Q: What is the target?

A: A post-transcriptional regulator from Vagococcus, possibly just one domain of it. The effects discussed here come from predicted structures, and real binding may differ.

Q: Here is the target: MREEFNWREKLKLNRKVKQKCKSFHENGYKTVKETDLWGYLLDYRWPRLESLTINEKIKDISVVTFNEFFDYQRIKAQTKAPNLFDWENMEDLL

And the starting minibinder: SKKERLVKKIIKILQKMMKKLEKGVKKFKKKKKNKKTKKKKERYEELIQQTQVQLLMLERGMKEGKMNSDELQDMLDKFEKIDEKAEKN

A model of the two together, with the target as the first chain:
């Protein structure tokens, strides 16, 4: 279950997440989605760290590397469906 | 370069596919939650995640200059076939 934040905390964190996402885009990773970055932080990175204050979370966002983020996206995308990009598995979705 | 041209073509196809998938998954956010719709929503999400990984992998490969032309051509051929079938669908 994802950690909840008050509105002031959300505002500060959201600004930093937007800045980090923009940094990835400027470094050539133009397809990075802000929602995926949030997922990485909330579902994987921060739960694996000891309890962080809001200020510690803000600093932590700034040091996320693309390779750390990408490794999680790749692990998360490992599915039980080995034929995912076969047309028969995509036909009713496209 | 040839490699850059191939990567750009593949990214264009994958972004087109991503838009369709994201549009499709939005429809399930509005529908009743039952086992059938949950399973189909999960299939959308899996495909979105895999498509996103492909996009990021291509962008990293282009930035790092680690791209194999034969592999890129195979990938383009595969996704062009998928794109053609989706247009006819």
């Amino acid at each position: 279950m994802r950690e909840e934040f008050n509105w002031r905390e959300k505002l500060k964190l959201n600004r930093k997440v937007k800045q980090k996402c923009k940094s990835f885009h400027e470094n050539g990773y133009k397809t990075v989605k802000e929602t995926d970055l949030w997922g990485y932080l909330l579902d994987y990175r921060w739960p694996r760290l000891e309890s962080l204050t809001i200020n510690e979370k803000i600093k932590d966002i700034s040091v996320v590397t693309f390779n750390e983020f990408f490794d999680y996206q790749r692990i998360k995308a490992q599915t039980k469906a080995p034929n995912l990009f076969d047309w028969e598995n995509m036909e009713d979705l496209l | 370069s040839k490699k850059e041209r191939l990567v750009k073509k593949i990214i264009k196809i994958l972004q087109k596919m991503m838009k369709k998938l994201e549009k499709g998954v939005k429809k399930f956010k509005k529908k009743k939650k039952n086992k059938k719709t949950k399973k189909k929503k999960e299939r959308y999400e899996e495909l979105i995640q895999q498509t996103q990984v492909q996009l990021l992998m291509l962008e990293r490969g282009m930035k790092e200059g680690k791209m194999n032309s034969d592999e890129l051509q195979d990938m383009l051929d595969k996704f062009e076939k998928i794109d053609e079938k989706a247009e006819k669908n």

Where do they meet?

A: The binder's second helix lies along the target's Tyr29 to Lys33 stretch and a helical face bearing Phe66, Phe70 and Lys76. All three binder helices approach the target's tail, from Leu84 to Leu94.

Q: Does predicted binding rise after changing the binder's glutamine 52 to tyrosine and glutamate 59 to leucine? Both hydrogen-bond to the target's Thr31 backbone, and Glu59 also bonds to Thr31's side chain and Lys30's backbone.

A: No, it falls sharply, and no reliable complex emerges. Leucine's side chain cannot hydrogen-bond, which may leave that target loop unanchored, though tyrosine could share the blame.

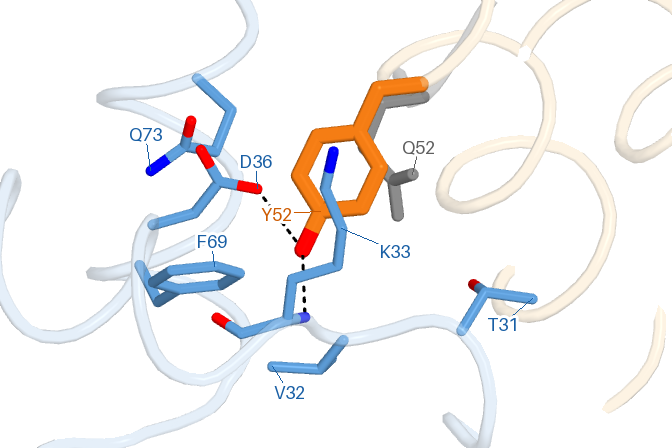
Glutamine 52 to tyrosine near target Thr31 and Lys33, with the old side chain gray, the new orange and target residues blue. The close-ups each come from a single predicted structure, whose polar contacts are dashed; the description keeps to bonds found in a majority of the models.

Q: Before I order leucine 47 to phenylalanine with lysine 63 to phenylalanine, is it expected to hurt binding? Leu47 touches target Leu84, Phe85 and Met90; Lys63 rests on Tyr29 and bonds to Asn27's backbone.

A: Yes, predicted binding suffers badly. Phe63 only grazes target Asn27, while Phe47 trades Leu84 for Asn89 and Leu93. The lost hydrogen bond and rearranged tail packing are both plausible causes.

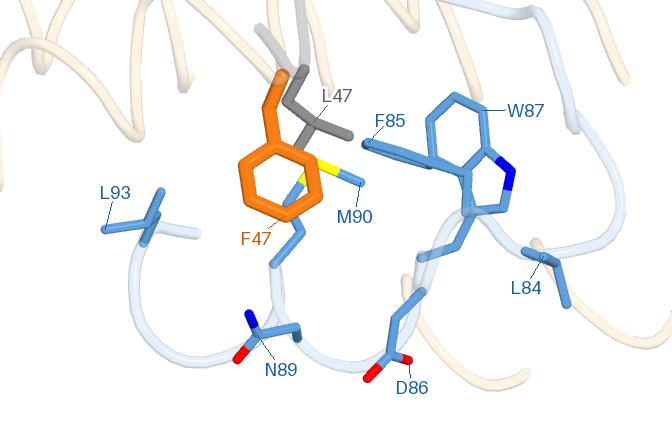
Leucine 47 to phenylalanine among target Phe85, Met90 and Leu93.

Q: Is glutamine 50 to asparagine with isoleucine 82 to methionine an improvement or a regression? Gln50 bonds to target Ala77's backbone and touches Leu84 and Phe85; Ile82 meets Phe85 and Met90.

A: A predicted regression. Asn50 bonds to target Ala81's backbone instead, and Met82 moves to Trp87. Asparagine may be too short to preserve glutamine's packing.

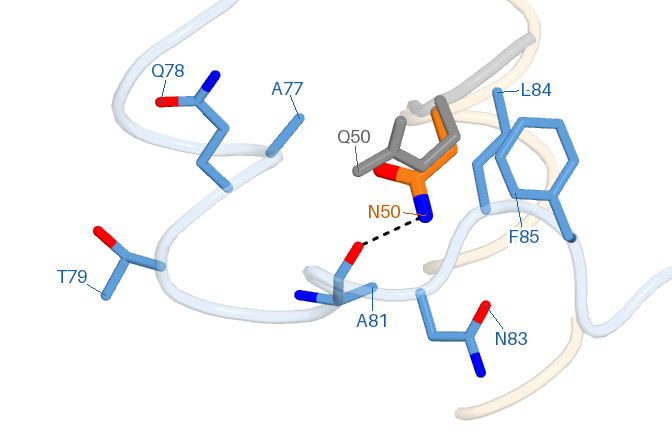
Glutamine 50 to asparagine near target Ala77 and Ala81.

Q: Does binding rise with leucine 47 to tyrosine, glutamate 59 to glutamine and alanine 86 to glycine? Leu47 and Ala86 touch the target's tail, and Glu59 holds its Lys30 and Thr31.

A: No, it is predicted to fall. Tyr47 bonds to target Asp86's backbone, but Gln59 loses the Thr31 backbone bond and Gly86 hardly reaches Leu94. Glutamine probably accepts hydrogen bonds less well than glutamate, and glycine may loosen the helix.

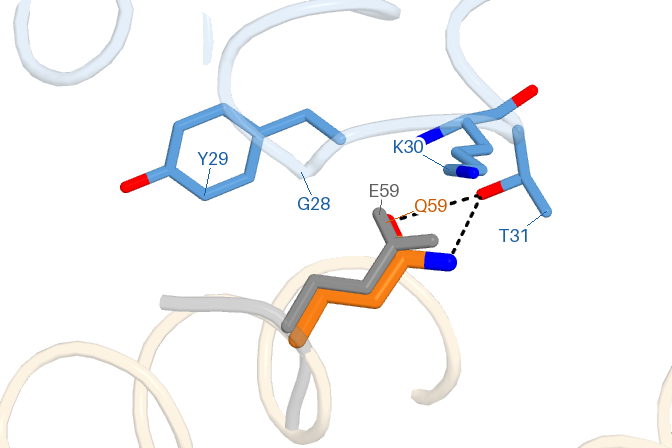
Glutamate 59 to glutamine beside target Lys30 and Thr31.

Q: Would arginine 43 to asparagine with glutamine 50 to phenylalanine hurt? Arg43 forms a salt bridge with target Asp92 and bonds to Asn89's backbone; Gln50 bonds to Ala77's.

A: Yes, modelled binding suffers. Asn43 scarcely reaches the target, and Phe50 lies against its Ala81 and Phe85. That packing apparently cannot replace the polar links.

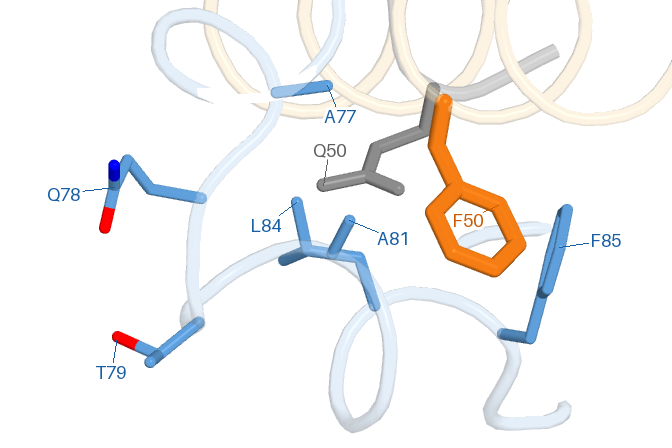
Glutamine 50 to phenylalanine near target Ala81 and Phe85.

Q: How does a variant with glutamate 46 to arginine, isoleucine 48 to threonine and leucine 55 to tyrosine compare? The originals touch target Leu84, Lys33 (faintly) and Thr31, respectively.

A: It is a large predicted regression. Arg46 just brushes target Ala77, Thr48 has no lasting contact, and Tyr55 stays on Thr31. Binder Glu22 also loses its salt bridge to target Lys33, but no single culprit stands out.

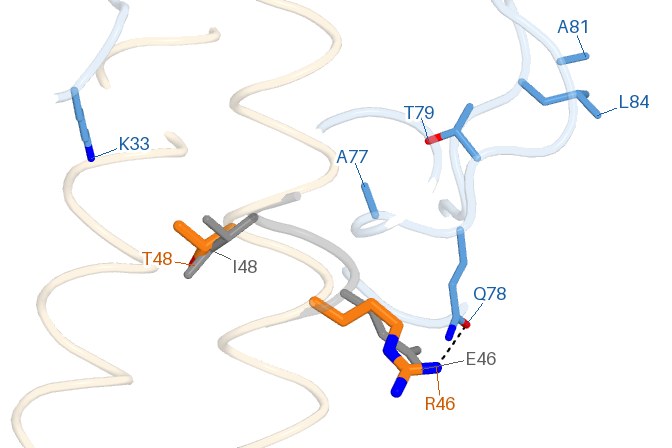
Glutamate 46 to arginine and isoleucine 48 to threonine, with target Lys33, Ala77 and Leu84.

Q: Does binding rise after leucine 56 to phenylalanine and methionine 57 to isoleucine? Both touch target Phe70, and Leu56 also meets Val32 and Phe66.

A: No, the prediction drops steeply. Ile57 keeps target Phe70, and Phe56 adds Phe69 and Gln73. More contact need not mean a better fit: the ring may crowd this hydrophobic patch, or branched isoleucine may sit poorly.

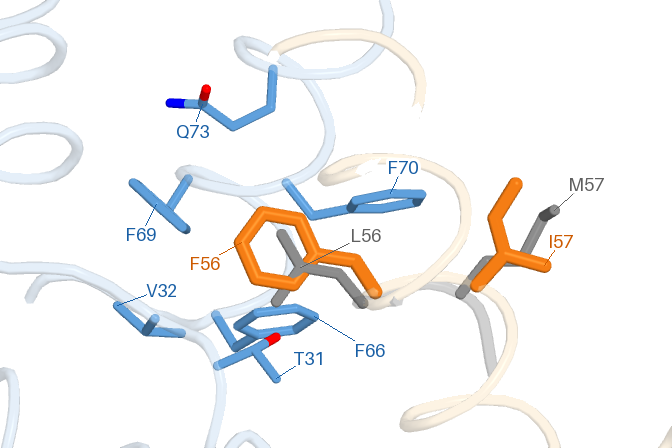
Leucine 56 to phenylalanine and methionine 57 to isoleucine near target Phe66 and Phe70.

Q: Is there harm in glutamate 46 to alanine, valine 53 to phenylalanine and glutamine 54 to leucine? Glu46 touches target Leu84, Val53 meets Phe70, Gln73 and Arg74, and Gln54 meets Phe85.

A: No, it is predicted to help, and all three carry forward. Phe53 keeps valine's partners and adds target Ala77 and Phe85, Leu54 adds Trp87, and Ala46 touches Lys80. The ring plausibly bridges the target's helix and tail, though the credit belongs to the set.

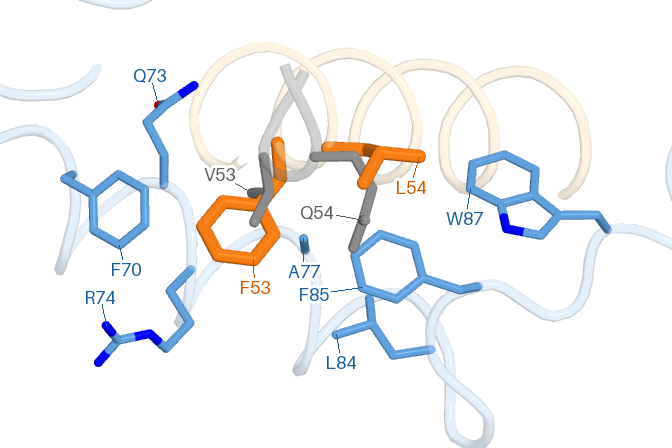
Valine 53 to phenylalanine and glutamine 54 to leucine near target Phe70, Phe85 and Trp87.

Q: Against this new best design so far, how does leucine 47 to tyrosine with lysine 63 to isoleucine fare? Leu47 now touches target Met90 and Leu93; Lys63 still holds Asn27 and Tyr29.

A: It regresses in the model. Tyr47 spreads across the target's tail and bonds to Asp86's backbone, but Ile63 lets go and binder Phe53 loses target Phe85. Those losses may outweigh the gain.

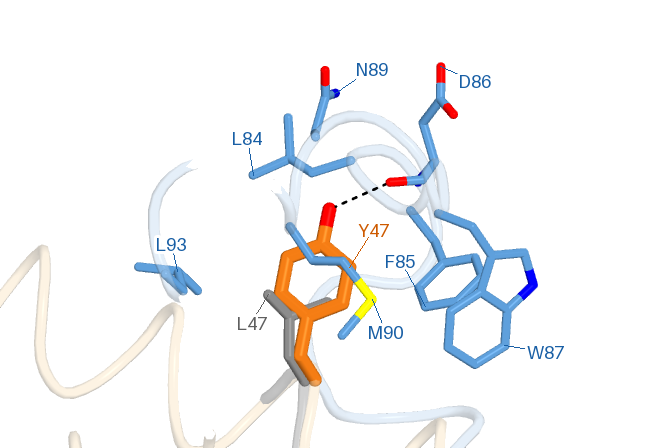
Leucine 47 to tyrosine beside target Asp86, Trp87 and Met90.

Q: Does binding rise with glutamate 22 to tryptophan and isoleucine 82 to asparagine? Glu22 pairs with target Lys33, and Ile82 touches Trp87.

A: No, it is expected to fall. Trp22 finds no stable partner and Asn82 only skims target Trp87, so losing a charge pair and a hydrophobic contact is the likely cost.

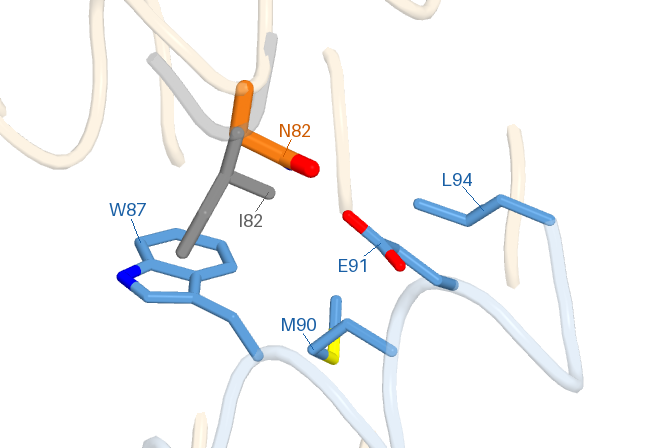
Isoleucine 82 to asparagine near target Trp87.

Q: Would glutamine 15 to leucine, methionine 17 to leucine and asparagine 34 to serine hurt? Gln15 grazes target Thr31, Met17 touches Met90 and Leu94, and Asn34 has no regular contact.

A: No, the prediction is essentially neutral, and the best design so far stays. Leu17 keeps target Leu94, Leu15 still grazes Thr31, and Ser34 remains clear. These look like tolerable peripheral changes.

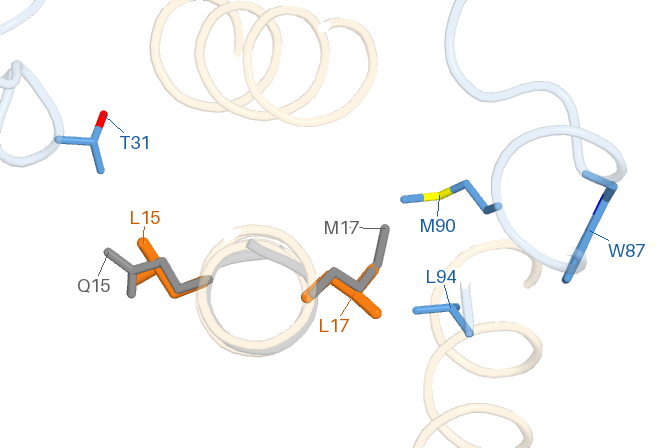
Methionine 17 to leucine and glutamine 15 to leucine, with target Leu94 and Thr31.

Q: Is glutamine 52 to histidine with leucine 55 to lysine a step forward or back? Gln52 bonds to target Thr31's backbone and touches Lys33; Leu55 rests on Thr31.

A: A predicted step back. His52 bonds to target Lys33 instead, and Lys55 stays on Thr31. The backbone bond may matter more, or added positive charge may be unwelcome near the target's lysines.

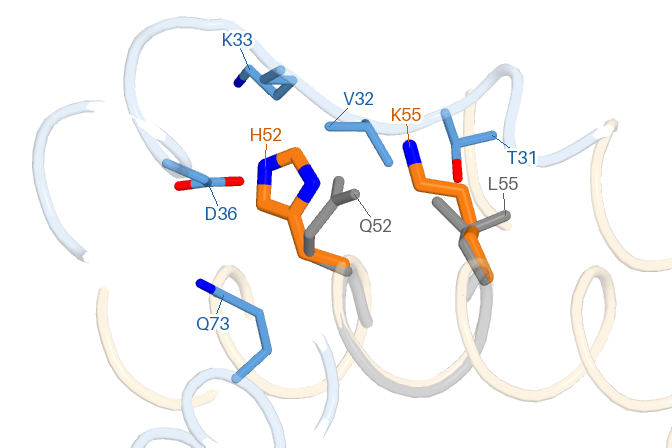
Glutamine 52 to histidine and lysine in place of leucine 55, near target Thr31 and Lys33.

Q: Does binding rise after glutamate 59 to arginine and lysine 85 to leucine? Glu59 bonds to target Lys30 and Thr31, and Lys85 pairs with Glu91.

A: No, it falls heavily in the model, which finds no convincing placement. Arginine cannot accept hydrogen bonds as glutamate does, probably freeing the target loop, and leucine cannot form the salt bridge.

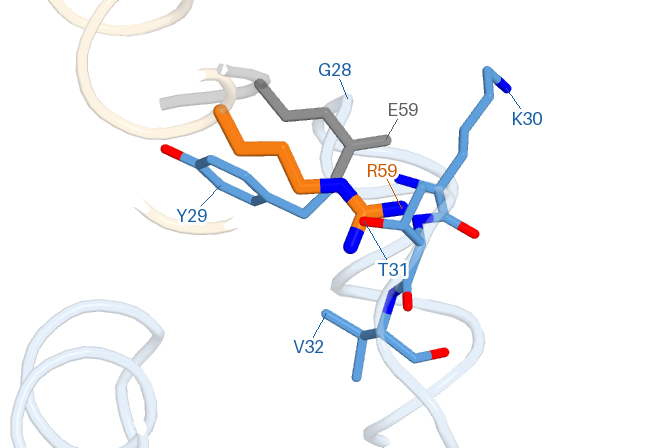
Glutamate 59 to arginine, superimposed beside target Lys30 and Thr31.

Q: Would tyrosine 44 to valine, arginine 60 to valine and phenylalanine 79 to leucine hurt? Tyr44 bonds to target Leu93's backbone, Phe79 touches Trp87, and Arg60 lies on Tyr29, Phe66 and Phe70, near the like-charged Arg74.

A: Yes, predicted binding suffers greatly. Val60 and Leu79 keep their packing partners, but Val44 shifts to target Leu94, and binder Arg43 loses both polar links. Smaller side chains may support the interface less well, despite removing a repulsion.

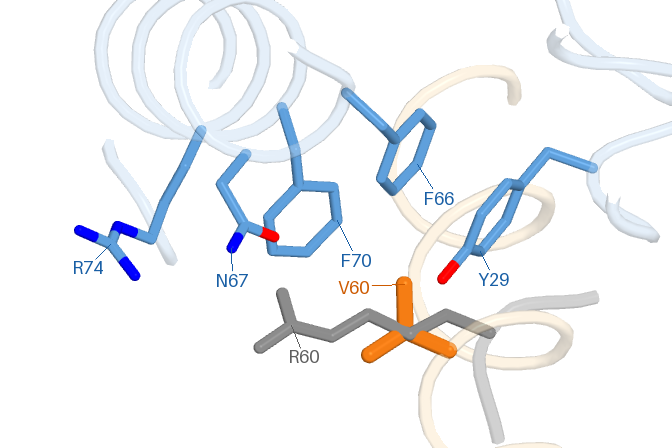
Arginine 60 to valine among target Tyr29, Phe66, Phe70 and Arg74.

Q: Improvement or regression for leucine 47 to alanine with leucine 54 to lysine? Leu47 touches target Met90 and Leu93; Leu54 touches Phe85 and Trp87.

A: Neither; it is predicted to perform on par and is not kept. Ala47 meets target Phe85, and Lys54 barely reaches Trp87. A new salt bridge from binder Lys40 to target Asp92 may compensate, so neither leucine looks essential.

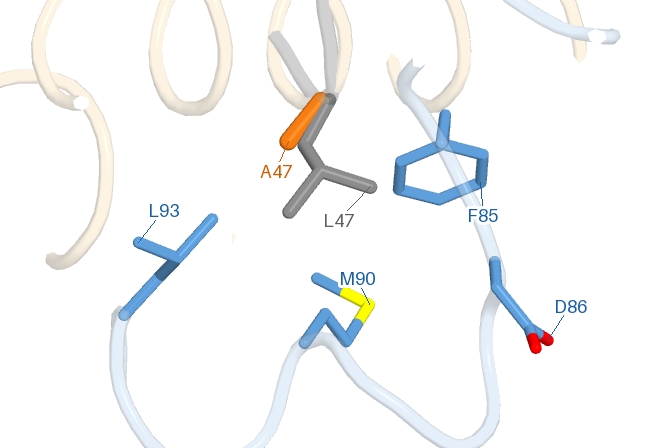
Leucine 47 to alanine near target Phe85, Met90 and Leu93.

Q: Does binding rise with glutamate 22 to proline, arginine 43 to tryptophan and glutamine 49 to phenylalanine? Glu22 and Arg43 pair with target Lys33 and Asp92; Gln49 touches Lys76 and Lys80.

A: No, predicted binding plunges and the binder shifts. Pro22 loses contact, Trp43 meets target Pro82, and Phe49 touches Lys76 and Ala77. Losing both salt bridges probably contributes, and proline may distort the first helix.

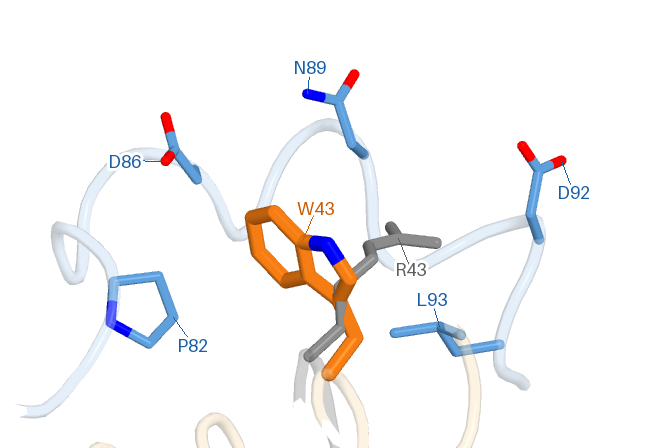
Arginine 43 to tryptophan, with target Pro82, Asn89 and Asp92.

Q: Is there a cost to lysine 78 to phenylalanine, isoleucine 82 to leucine and alanine 86 to lysine? The first two touch target Trp87, and Ala86 touches Leu94.

A: Yes, a large one in the prediction. Phe78 and Lys86 keep those partners, while Leu82 makes only glancing contact. Binder Gln50 loses its bond to target Phe85's backbone, suggesting a disturbed tail, but the cause is unclear.

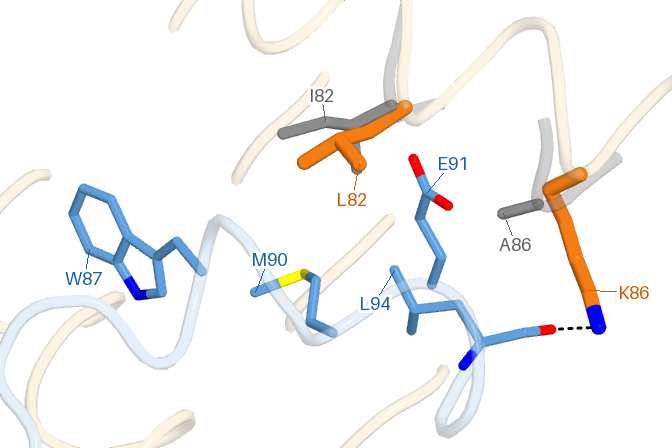
Isoleucine 82 to leucine and alanine 86 to lysine near target Trp87 and Leu94.

Q: How does glutamine 49 to aspartate with leucine 55 to asparagine compare? Gln49 touches target Lys76 and Lys80, and Leu55 touches Thr31.

A: It is a predicted improvement, and both carry forward. Asp49 forms a salt bridge with target Lys76 and touches Ala77, while Asn55 stays on Thr31. Matching the positive charge is a likely reason, though neither substitution appears alone.

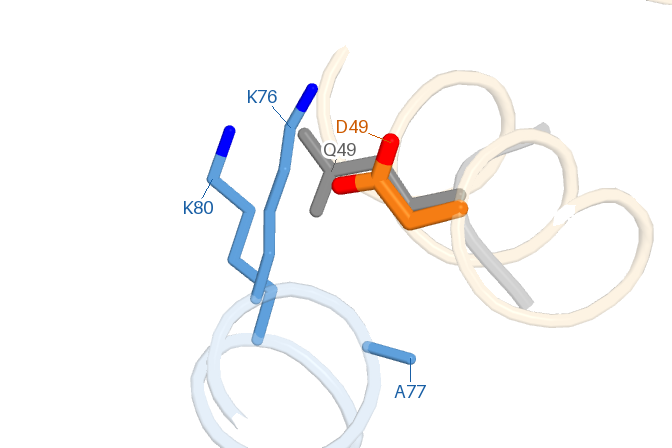
Glutamine 49 to aspartate beside target Lys76, Ala77 and Lys80.

Q: Does binding rise further with lysine 35 to alanine and isoleucine 82 to methionine? Lys35 has no persistent target contact, and Ile82 now just grazes Trp87 and Leu94.

A: No, it is predicted to fall sharply. Ala35 stays clear, Met82 reaches target Phe85, and the binder shifts, its first helix losing Leu94 and the Lys33 salt bridge. Ile82 may help position the binder's helices.

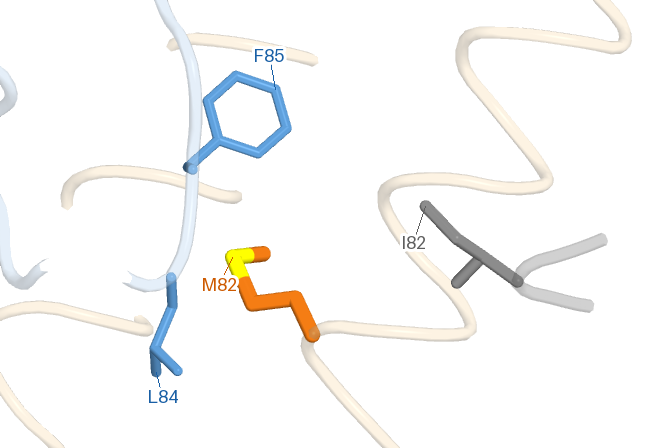
Isoleucine 82 to methionine near target Leu84 and Phe85, with the two binders superimposed.

Q: Which design is best overall?

A: The one combining Ala46, Asp49, Phe53, Leu54 and Asn55. It has a confidently modelled interface and is predicted to bind better than the start.

Its sequence is: SKKERLVKKIIKILQKMMKKLEKGVKKFKKKKKNKKTKKKKERYEALIDQTQFLNLMLERGMKEGKMNSDELQDMLDKFEKIDEKAEKN

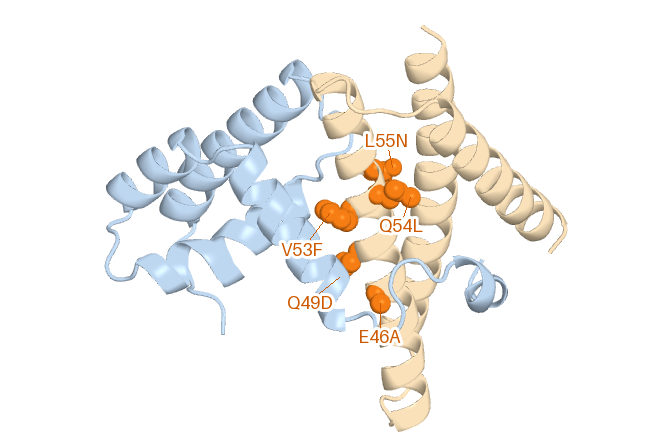
The final complex, with the target pale blue, the binder pale orange and side chains that differ from the start as orange spheres.

Q: What does this target want from a binder?

A: The predictions favor a second helix with a hydrophobic middle and polar anchors, although every variant combines substitutions, so individual roles are inferred. Binder Phe53, Leu56 and Met57 cover target Phe70, with Arg60's long side chain alongside. Glu59 and Gln52 hydrogen-bond to the target's backbone around Thr31, Lys63 to that of Asn27, and Gln50 to that of Phe85. Acidic binder residues at 22 and 49 suit target Lys33 and Lys76, while Arg43 and Lys85 suit Asp92 and Glu91.

The predictions disfavor trading those anchors for hydrophobic side chains or reversing Glu59's charge. They also argue against replacing binder Ile82, or putting rings at 47 or 56, however many new contacts those rings make.